Mutating an antibody Fv against a Microviridae nonstructural protein

The target was a nonstructural protein from Microviridae sp., possibly a single domain of it.

Target sequence: MRLEIFSVFDIALGAFGRPMFLNSVGQAMRSFSDEVNRKSDDNNMYRHPEDFALFHCGTWVDDDGSFEVFDRPQRLTNAVDVLVKEN

Starting Fv, numbered sequentially along each chain: VH: EVQLVESGGGLVQPGGSLRLSCATSGYTFDNSQIHWMRQAPGKGLEWVAGIIVKSGKTSHNQRFMDRFTISVDKSTSTAYMQMNSLRAEDTAVYYCARDNFFLEIEGPIWFDVWGQGTLVTVSS VL: DIQMTQSPSSLSASVGDRVTITCRASQDIQKNLNWYQQKPGKAPKLLIYYTEILQSGVPSRFSGSGSGTDYTLTISSLQPEDFATYYCQQGYSPPLTFGQGTKVEIK

Folding the sequences together gives this model.
Amino acid sequence: MRLEIFSVFDIALGAFGRPMFLNSVGQAMRSFSDEVNRKSDDNNMYRHPEDFALFHCGTWVDDDGSFEVFDRPQRLTNAVDVLVKEN
Amino acid sequence: EVQLVESGGGLVQPGGSLRLSCATSGYTFDNSQIHWMRQAPGKGLEWVAGIIVKSGKTSHNQRFMDRFTISVDKSTSTAYMQMNSLRAEDTAVYYCARDNFFLEIEGPIWFDVWGQGTLVTVSS
Amino acid sequence: DIQMTQSPSSLSASVGDRVTITCRASQDIQKNLNWYQQKPGKAPKLLIYYTEILQSGVPSRFSGSGSGTDYTLTISSLQPEDFATYYCQQGYSPPLTFGQGTKVEIK
């Protein structure tokens, strides 16, 4: 089994969030888009989408318990680019 | 809507200079990179240079490093490419394009919005 | 510098055909492979970035795959508006480089 490793970078904080282990890039893109578009006062990605971007960091492999990490995190999308505007 | 519009192309003699402009609108210019590509008639695409708007950090194709320089004016949301010592082989359509991220010039980079291009012709 | 080699240089196809274009990098580019479409007299248009992610507004008949050095663009059912030149581009490391292009022509 292989899980893909993702993290949301917070530009205002200058830091990556907790890693997320998901089945695919497609799953990560859908999950990120859904969270960015969750309308709530406690959701900073909705309120300040200019501050967040989704990154692909590597793969976890259960065959040997290894992490196959990229040389550097790979940007997948910016929150501003997945935010749905209602007008 | 996000728009990039190039200008400043034209006919110039060998050895001459031109400054190309890339006027941007519809997004936060400071949070992006601007890159220049060129395409000679009937040929493929070639990357020339890029700049991170916020920091001013640049990356150049070494083929052009001593003749082409790039800059930005944040107050007008415009990028520029100064082209000096032009040669016949520099004849091409020049495009500006953006990458909508600003922390790393050395990748990962993709160009989600392009301008229409401006033609530079270098001939006697 | 990372060299990008596209194959084929050109192809002829009919509306409804499945079209496959390949792109090979001279080194591992860690899925930082983008695809552009260019029609005559027009600027390139981003189709796919990061190997497989479809740009907003691009029809689902376009898809991408690959890893390491080998990447593929597929058009599942070619449409009249898809006759164009297609370029791959690595976004992994400067100098950013493009493939030579693949011209898809009507037959």

All binding outcomes here are predictions drawn from computed models of the complex, and nothing was measured.

The first mutant changed VL Gln30 to Tyr, in CDR-L1, and was predicted to bind more weakly than the starting design. The glutamine had rested against target Phe70 and hydrogen bonded to the backbone of target Asp71. With tyrosine, the complex could not be modeled reliably, so the cause was uncertain, though a rigid ring may have fitted poorly in place of a flexible amide. The starting design remained the running best.

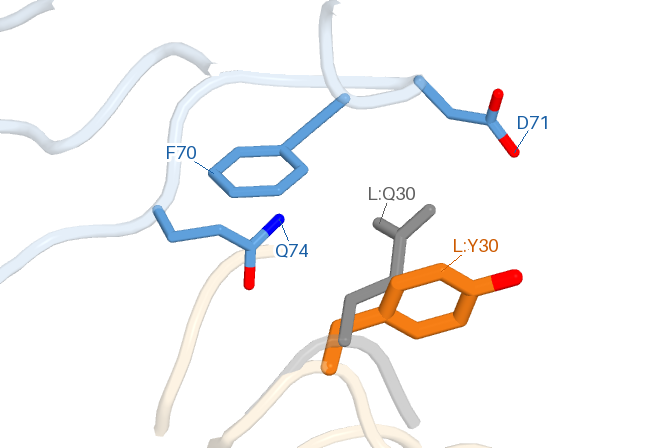
VL Gln30 to Tyr near target Phe70, Asp71 and Gln74, with the old side chain in gray, the new one in orange and target residues in blue. In every panel, a dashed line is a polar contact in that particular model; only those that persist from model to model count as bonds in the text.

Changing VH Asp99 to Asn, in CDR-H3, left predicted binding essentially unchanged. A salt bridge with target Arg75 became a hydrogen bond, and VH Phe101 lost touch with target Ala53. A neutral polar partner apparently served the arginine about as well as a charged one. Like every tie, this mutant was set aside.

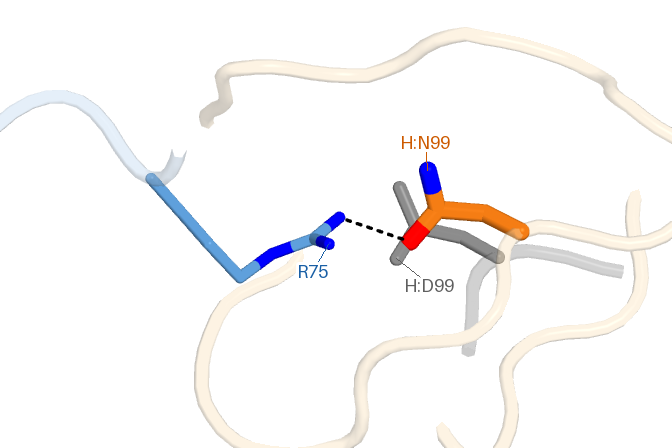
VH Asp99 to Asn beside target Arg75.

VH Phe101 to Tyr, in the same loop, was computed to be neutral. The ring still lay against target Arg75 but no longer met target Ala53, and the added hydroxyl found no hydrogen bond partner on the target.

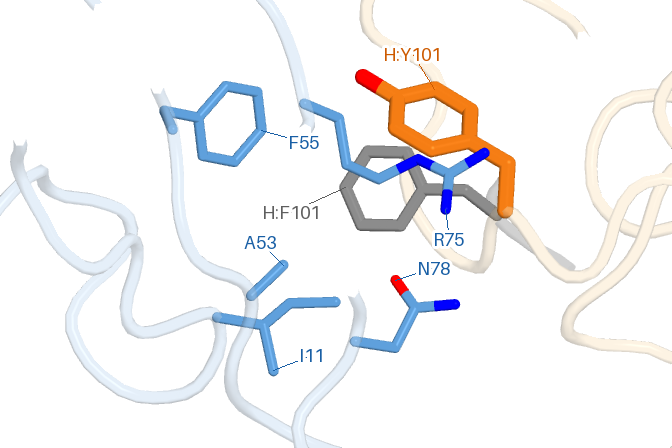
VH Phe101 to Tyr among target Ile11, Ala53, Phe55, Arg75 and Asn78.

With VL Asn32 changed to Met, in CDR-L1, predicted binding was reduced. The asparagine had hydrogen bonded to target Gln74, a bond that the longer, nonpolar methionine is poorly equipped to replace. That explanation remained tentative because the mutant gave no dependable model, and the running best stood.

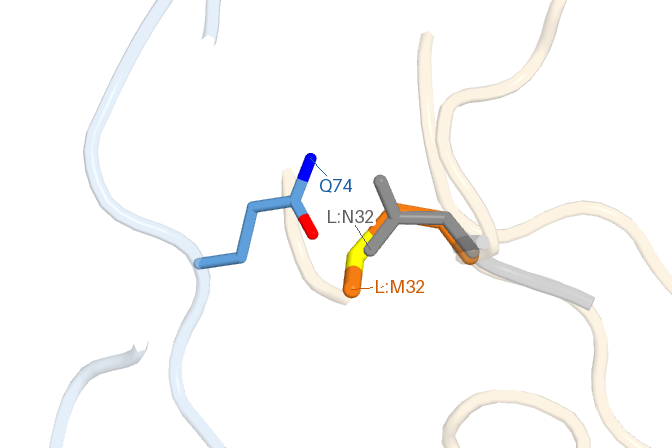
VL Asn32 to Met beside target Gln74.

VH Trp110 to Tyr, in CDR-H3, made no appreciable difference to predicted binding. Tryptophan had covered target Arg75 and Leu76. The smaller ring kept only the arginine but added a hydrogen bond to it, while VH Asn100 lost its bond to target Asp81. The gain and losses seemed to cancel.

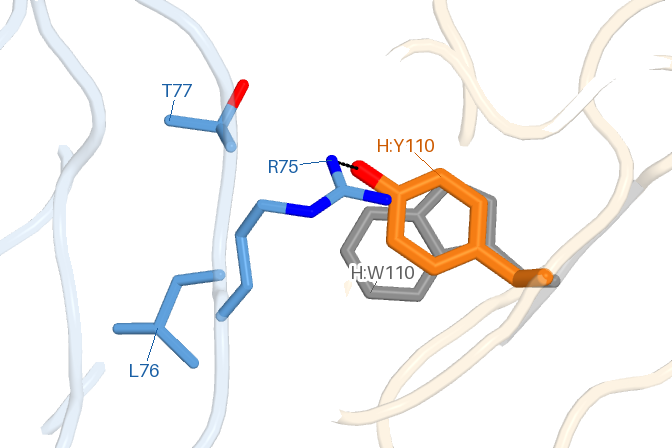
VH Trp110 to Tyr with target Arg75, Leu76 and Thr77.

The mutant carrying VL Tyr49 to Arg, at a framework position next to CDR-L2, was predicted to bind much more tightly. Arginine preserved the hydrogen bond to the backbone of target Leu76 and added one to target Thr77. Its reach and multiple donor groups probably suited this exposed strand. Elsewhere, VH Trp110 met target Thr77, VL Gln30 bonded to target Gln74 and VL Glu52 touched target Val25, suggesting that the whole Fv sat more closely. This became the running best.

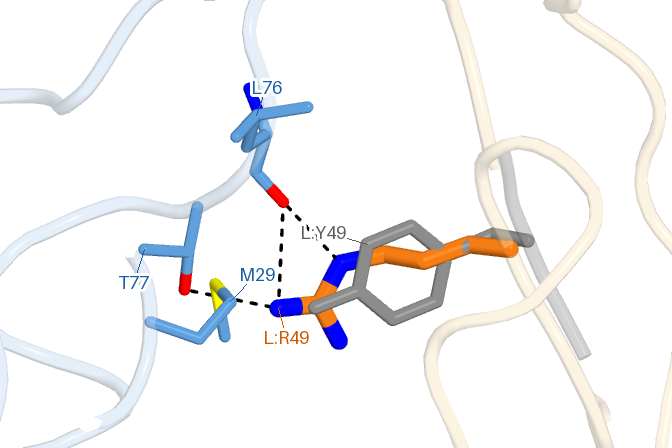
VL Tyr49 to Arg with target Met29, Leu76 and Thr77.

On that background, VH Trp110 to Arg was computed to be unfavorable. The new side chain hydrogen bonded to the backbone of target Arg75, but it gave up target Leu76 and Thr77 and brought a positive charge close to that arginine. Since tyrosine had been tolerated here, charge repulsion or loss of the aromatic ring was the likely cost. Tryptophan was retained.

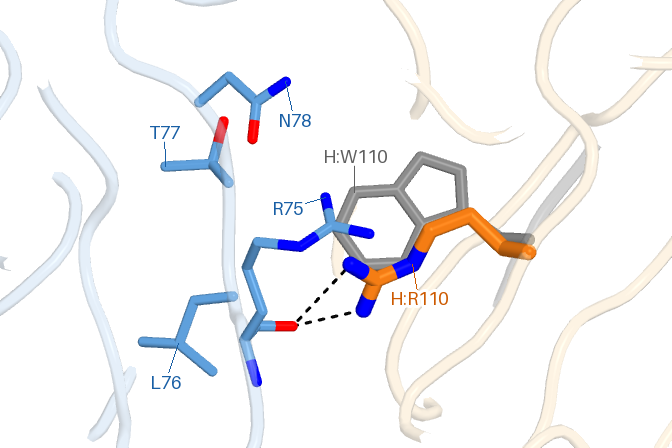
VH Trp110 to Arg along target Arg75, Leu76, Thr77 and Asn78.

Predicted binding was improved by VH Pro108 to Ser, in CDR-H3. Proline had lain against target Gln74 and Arg75, with its backbone bonded to the latter. Serine lost the glutamine contact but kept the backbone bond and added another, from its hydroxyl to the main chain of target Arg75. This probably fastened the loop more firmly to the strand. VL Arg49 also settled against target Thr77, although VH Leu103 slipped off target Ile11. The serine joined the running best.

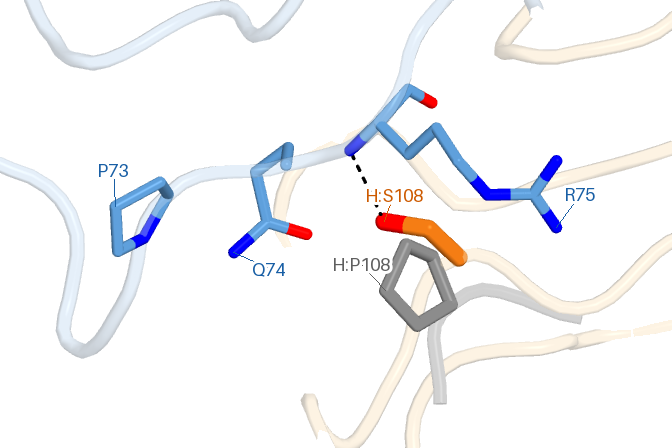
VH Pro108 to Ser with target Pro73, Gln74 and Arg75.

The next mutant combined VH Asp99 to Gln, VH Asp112 to Asn, VL Glu52 to Trp and VL Tyr92 to Gln, and its predicted binding was sharply reduced. Previously, VH Asp99 had paired with target Arg75, VH Asp112 had sat near the like charge of target Asp81, VL Glu52 had touched target Val25, and VL Tyr92 in CDR-L3 had engaged target Asp71 and Arg72. No trustworthy model emerged to show which change mattered, and all four were dropped.

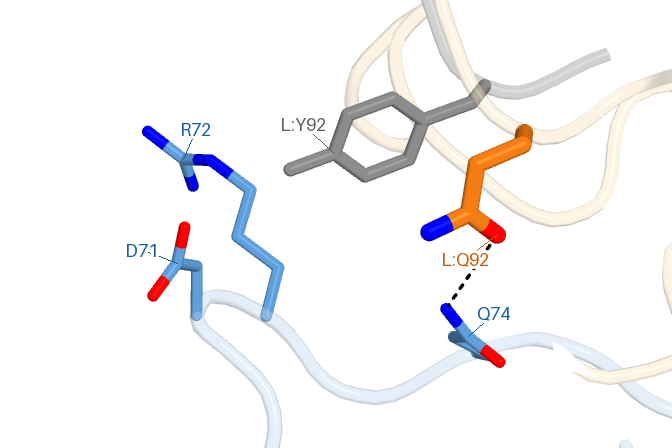
VL Tyr92 to Gln near target Asp71, Arg72 and Gln74.

Together, VH Leu103 to Val, VL Lys31 to Tyr, VL Tyr92 to Phe and VL Pro94 to Ala were computed to be favorable. VH Val103 kept target Phe9 and regained target Ile11. VL Tyr31 lay against target His56 and Phe70, where lysine had made no lasting contact. VL Phe92 lacked the hydroxyl that had bonded to target Asp71 but still held target Arg72, and VL Ala94, like the proline, stayed clear of the target. VH Ile105 also reached target Phe16. Broader nonpolar and aromatic contact plausibly explained the gain, though no single mutation could be credited. All four entered the running best.

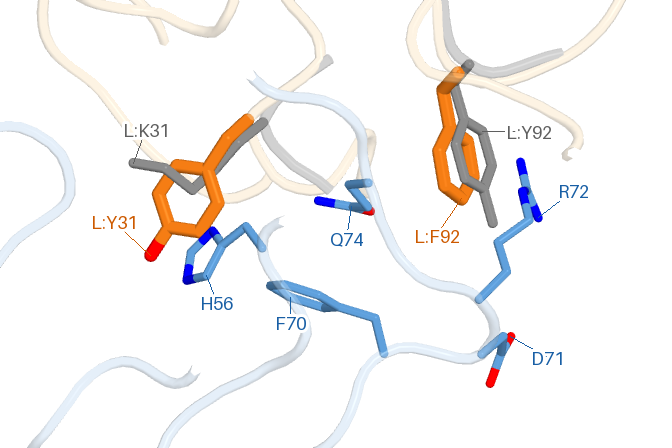
VL Tyr92 to Phe and VL Lys31 to Tyr with target His56, Phe70, Asp71, Arg72 and Gln74.

A mutant with VH Val103 to Ile, VL Asn32 to Leu, VL Tyr50 to Ala and VL Ser93 to Arg was predicted to bind far more weakly. VL Tyr50, in CDR-L2, had hydrogen bonded to target His56 and Gln74 and covered target Leu76, whereas alanine only grazed the surface. VL Leu32 touched target Gln74 without bonding to it, VH Ile103 lost target Ile11, and VL Arg93 brought like charge near target Arg72. Losing the tyrosine looked costly, but its share could not be separated from the rest. None was kept.

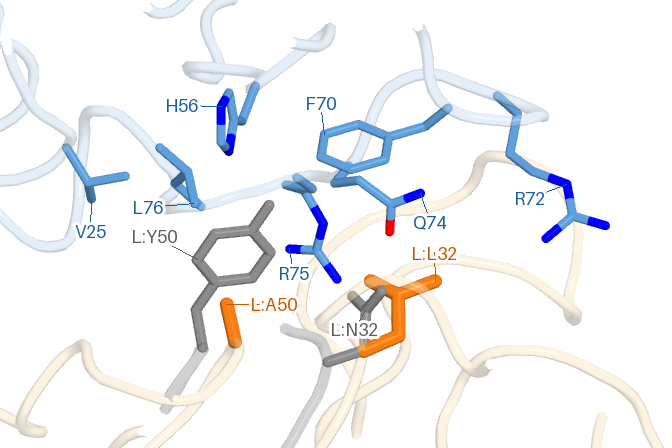
VL Tyr50 to Ala and VL Asn32 to Leu near target His56, Gln74, Arg75 and Leu76.

For VL Ser93 to Lys alone, in CDR-L3, predicted binding was unchanged. Neither residue made a persistent target contact, which probably explained the tolerance, although neighboring VL Phe92 no longer leaned on target Arg72.

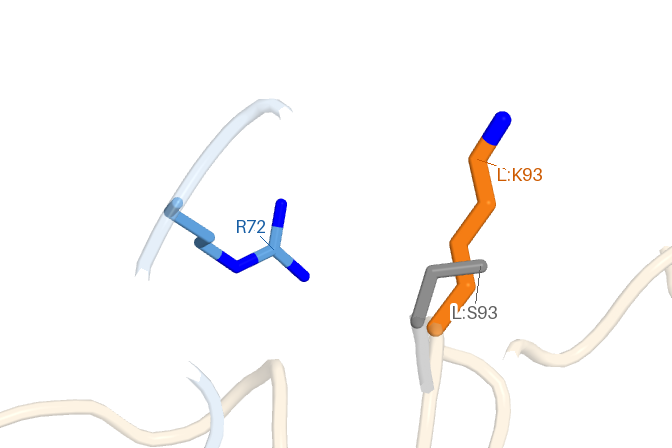
VL Ser93 to Lys near target Arg72.

VL Ile53 to Leu, in CDR-L2, was predicted to bind about as tightly as the running best. Both isomers covered target Val25, Met29 and Leu76, so this hydrophobic patch seemed indifferent to their branching. VL Glu52 lost target Val25 at no evident cost.

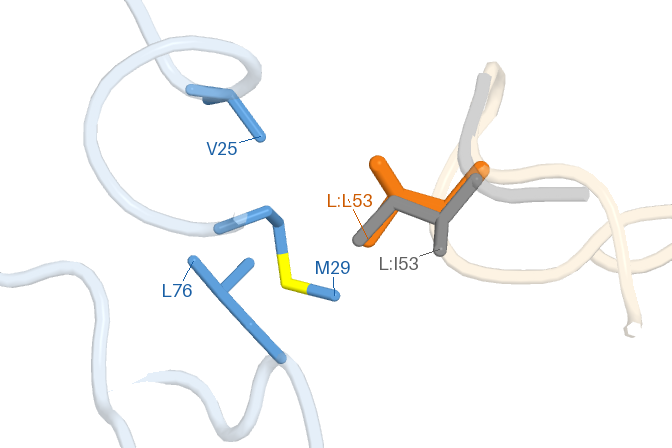
VL Ile53 to Leu against target Val25, Met29 and Leu76.

Combining VH Ser108 to Asn with VL Tyr31 to Asp, VL Asn32 to Asp and VL Ser93 to Asp reduced predicted binding. VH Asn108 reproduced the serine's contacts, and VL Asp93 formed a salt bridge with target Arg72. However, VL Asp31 abandoned target His56 and Phe70, and both VL Asp32 and VL Tyr50 were left without their hydrogen bonds to target Gln74. The new ion pair apparently could not repay such losses, and the mutant was discarded.

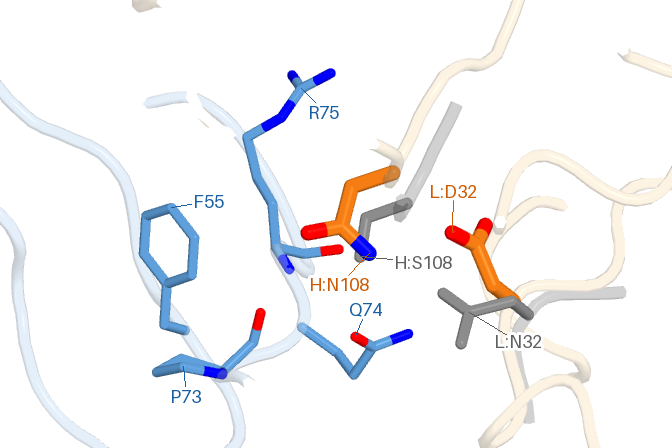
VH Ser108 to Asn and VL Asn32 to Asp with target Phe55, Pro73, Gln74 and Arg75.

The set of VH Phe101 to Trp, VH Glu106 to Asp, VH Trp110 to Arg and VL Phe92 to Tyr was computed to be unfavorable. VH Trp101 extended the old ring's contacts to target Phe9 and Phe52, VH Asp106 held target Arg72 as glutamate had, and VL Tyr92 restored the bond to target Asp71. VH Arg110 again traded nonpolar contact for backbone bonds and a like charge beside target Arg75. Having lowered predicted binding on its own, it was the leading suspect. The running best stayed.

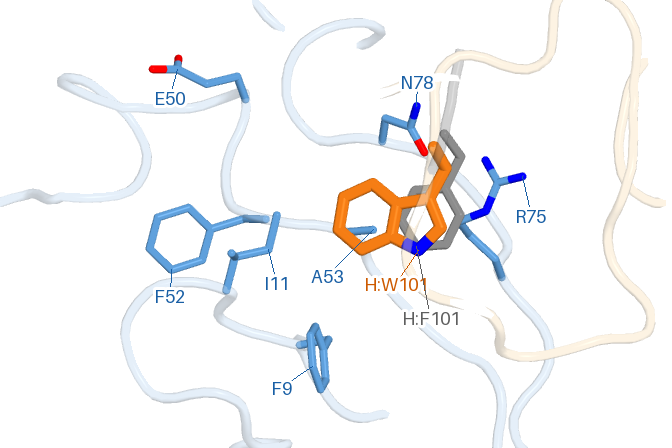
VH Phe101 to Trp among target Phe9, Ile11, Phe52, Ala53 and Arg75.

With VH Phe102 to Trp, VH Ser108 to Ala, VL Gln30 to Arg and VL Tyr50 to Asp, predicted binding was greatly reduced. VH Trp102 added target Phe9 to its contact with target Ile11, and VL Arg30 paired with target Asp71 while approaching the positive target Arg72. VH Ala108 lacked the hydroxyl bond to target Arg75, and VL Asp50 lost target His56 and Gln74 and scarcely reached target Leu76. Backbone bonds from VH Asn100 and VH Glu106 also vanished. A large predicted loss had again accompanied removal of VL Tyr50, which suggested its importance without isolating it. The set was rejected.

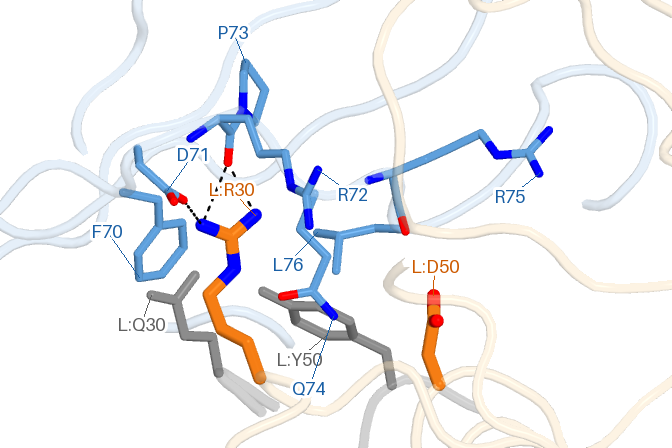
VL Gln30 to Arg and VL Tyr50 to Asp along target Phe70, Asp71, Arg72, Gln74, Arg75 and Leu76.

Shortening VH Ile105 to Val, in CDR-H3, was computed to be neutral. Valine kept target Phe55 but fell short of target Phe16, suggesting that the latter contact contributed little.

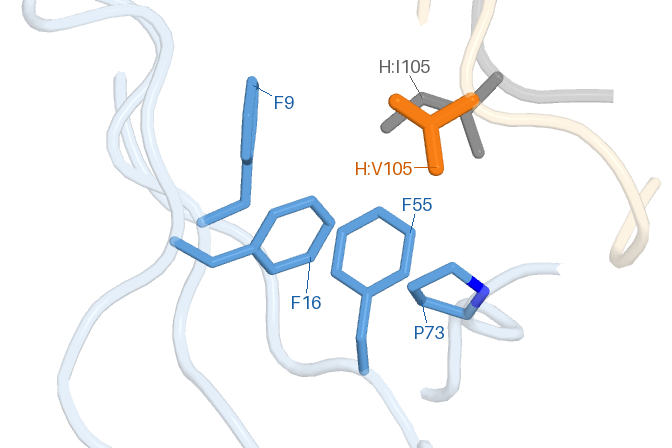
VH Ile105 to Val near target Phe9, Phe16, Phe55 and Pro73.

VH Phe102 to Arg, also in CDR-H3, left predicted binding about the same. Arginine still lay against target Ile11, and it added a salt bridge with target Asp51 and a hydrogen bond to the backbone of target Glu50. Meanwhile VH Phe101 lost target Ala53 and VH Ile105 lost target Phe16, perhaps offsetting the polar gains.

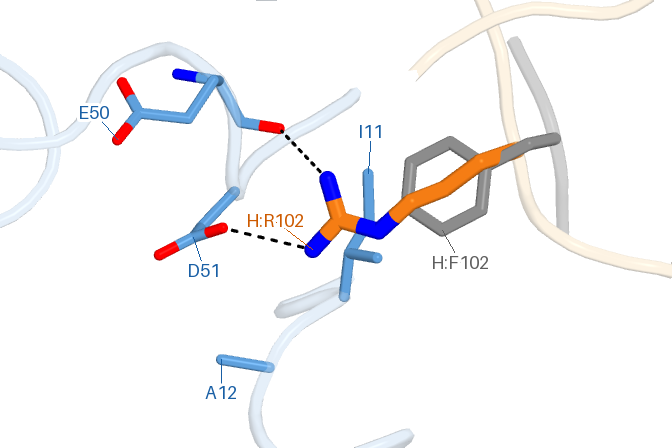
VH Phe102 to Arg with target Ile11, Ala12, Glu50 and Asp51.

The best design overall thus carried VH Leu103 to Val, VH Pro108 to Ser, VL Lys31 to Tyr, VL Tyr49 to Arg, VL Tyr92 to Phe and VL Pro94 to Ala. Its interface was modeled with confidence, and it was predicted to bind far more tightly than the starting Fv.

Final sequence: VH: EVQLVESGGGLVQPGGSLRLSCATSGYTFDNSQIHWMRQAPGKGLEWVAGIIVKSGKTSHNQRFMDRFTISVDKSTSTAYMQMNSLRAEDTAVYYCARDNFFVEIEGSIWFDVWGQGTLVTVSS VL: DIQMTQSPSSLSASVGDRVTITCRASQDIQYNLNWYQQKPGKAPKLLIRYTEILQSGVPSRFSGSGSGTDYTLTISSLQPEDFATYYCQQGFSAPLTFGQGTKVEIK

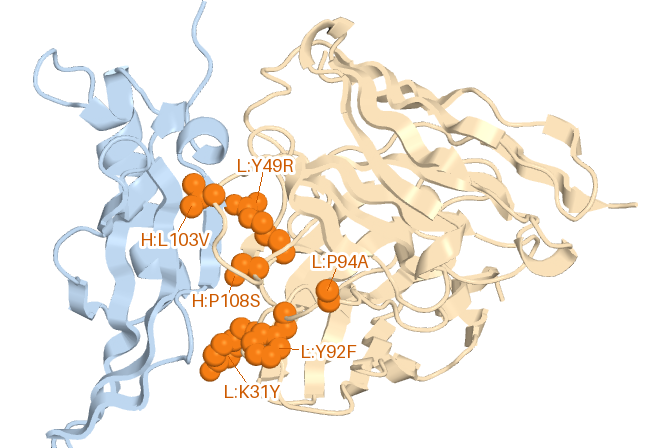
The final complex, with the target in pale blue, the binder in pale orange and side chains that differ from the start as orange spheres.

Above all, the predictions favored a binder that gripped the target from Arg72 to Asn78 with hydrogen bonds, many to its backbone. The best-supported choices were arginine at VL 49, reaching target Leu76 and Thr77, and serine at VH 108, bonding to target Arg75. That arginine also suited an aromatic ring at VH 110 and aspartate or asparagine at VH 99. Around target His56, Phe70 and Gln74, the models favored amides at VL 30 and 32 and, on evidence from combined mutations, tyrosines at VL 31 and 50.

Nonpolar contacts completed the interface: an aromatic ring at VH 101 and small aliphatic residues at VH 103 and 105 for target Phe9, Ile11 and Phe55, and isoleucine or leucine at VL 53 for target Val25, Met29 and Leu76. The predictions argued against arginine at VH 110, bulkier and less polar replacements for the CDR-L1 amides, and probably any small substitute for VL Tyr50. No mutant that added a salt bridge showed a predicted gain, so the models gave little reason to trade snug aromatic contact for charge.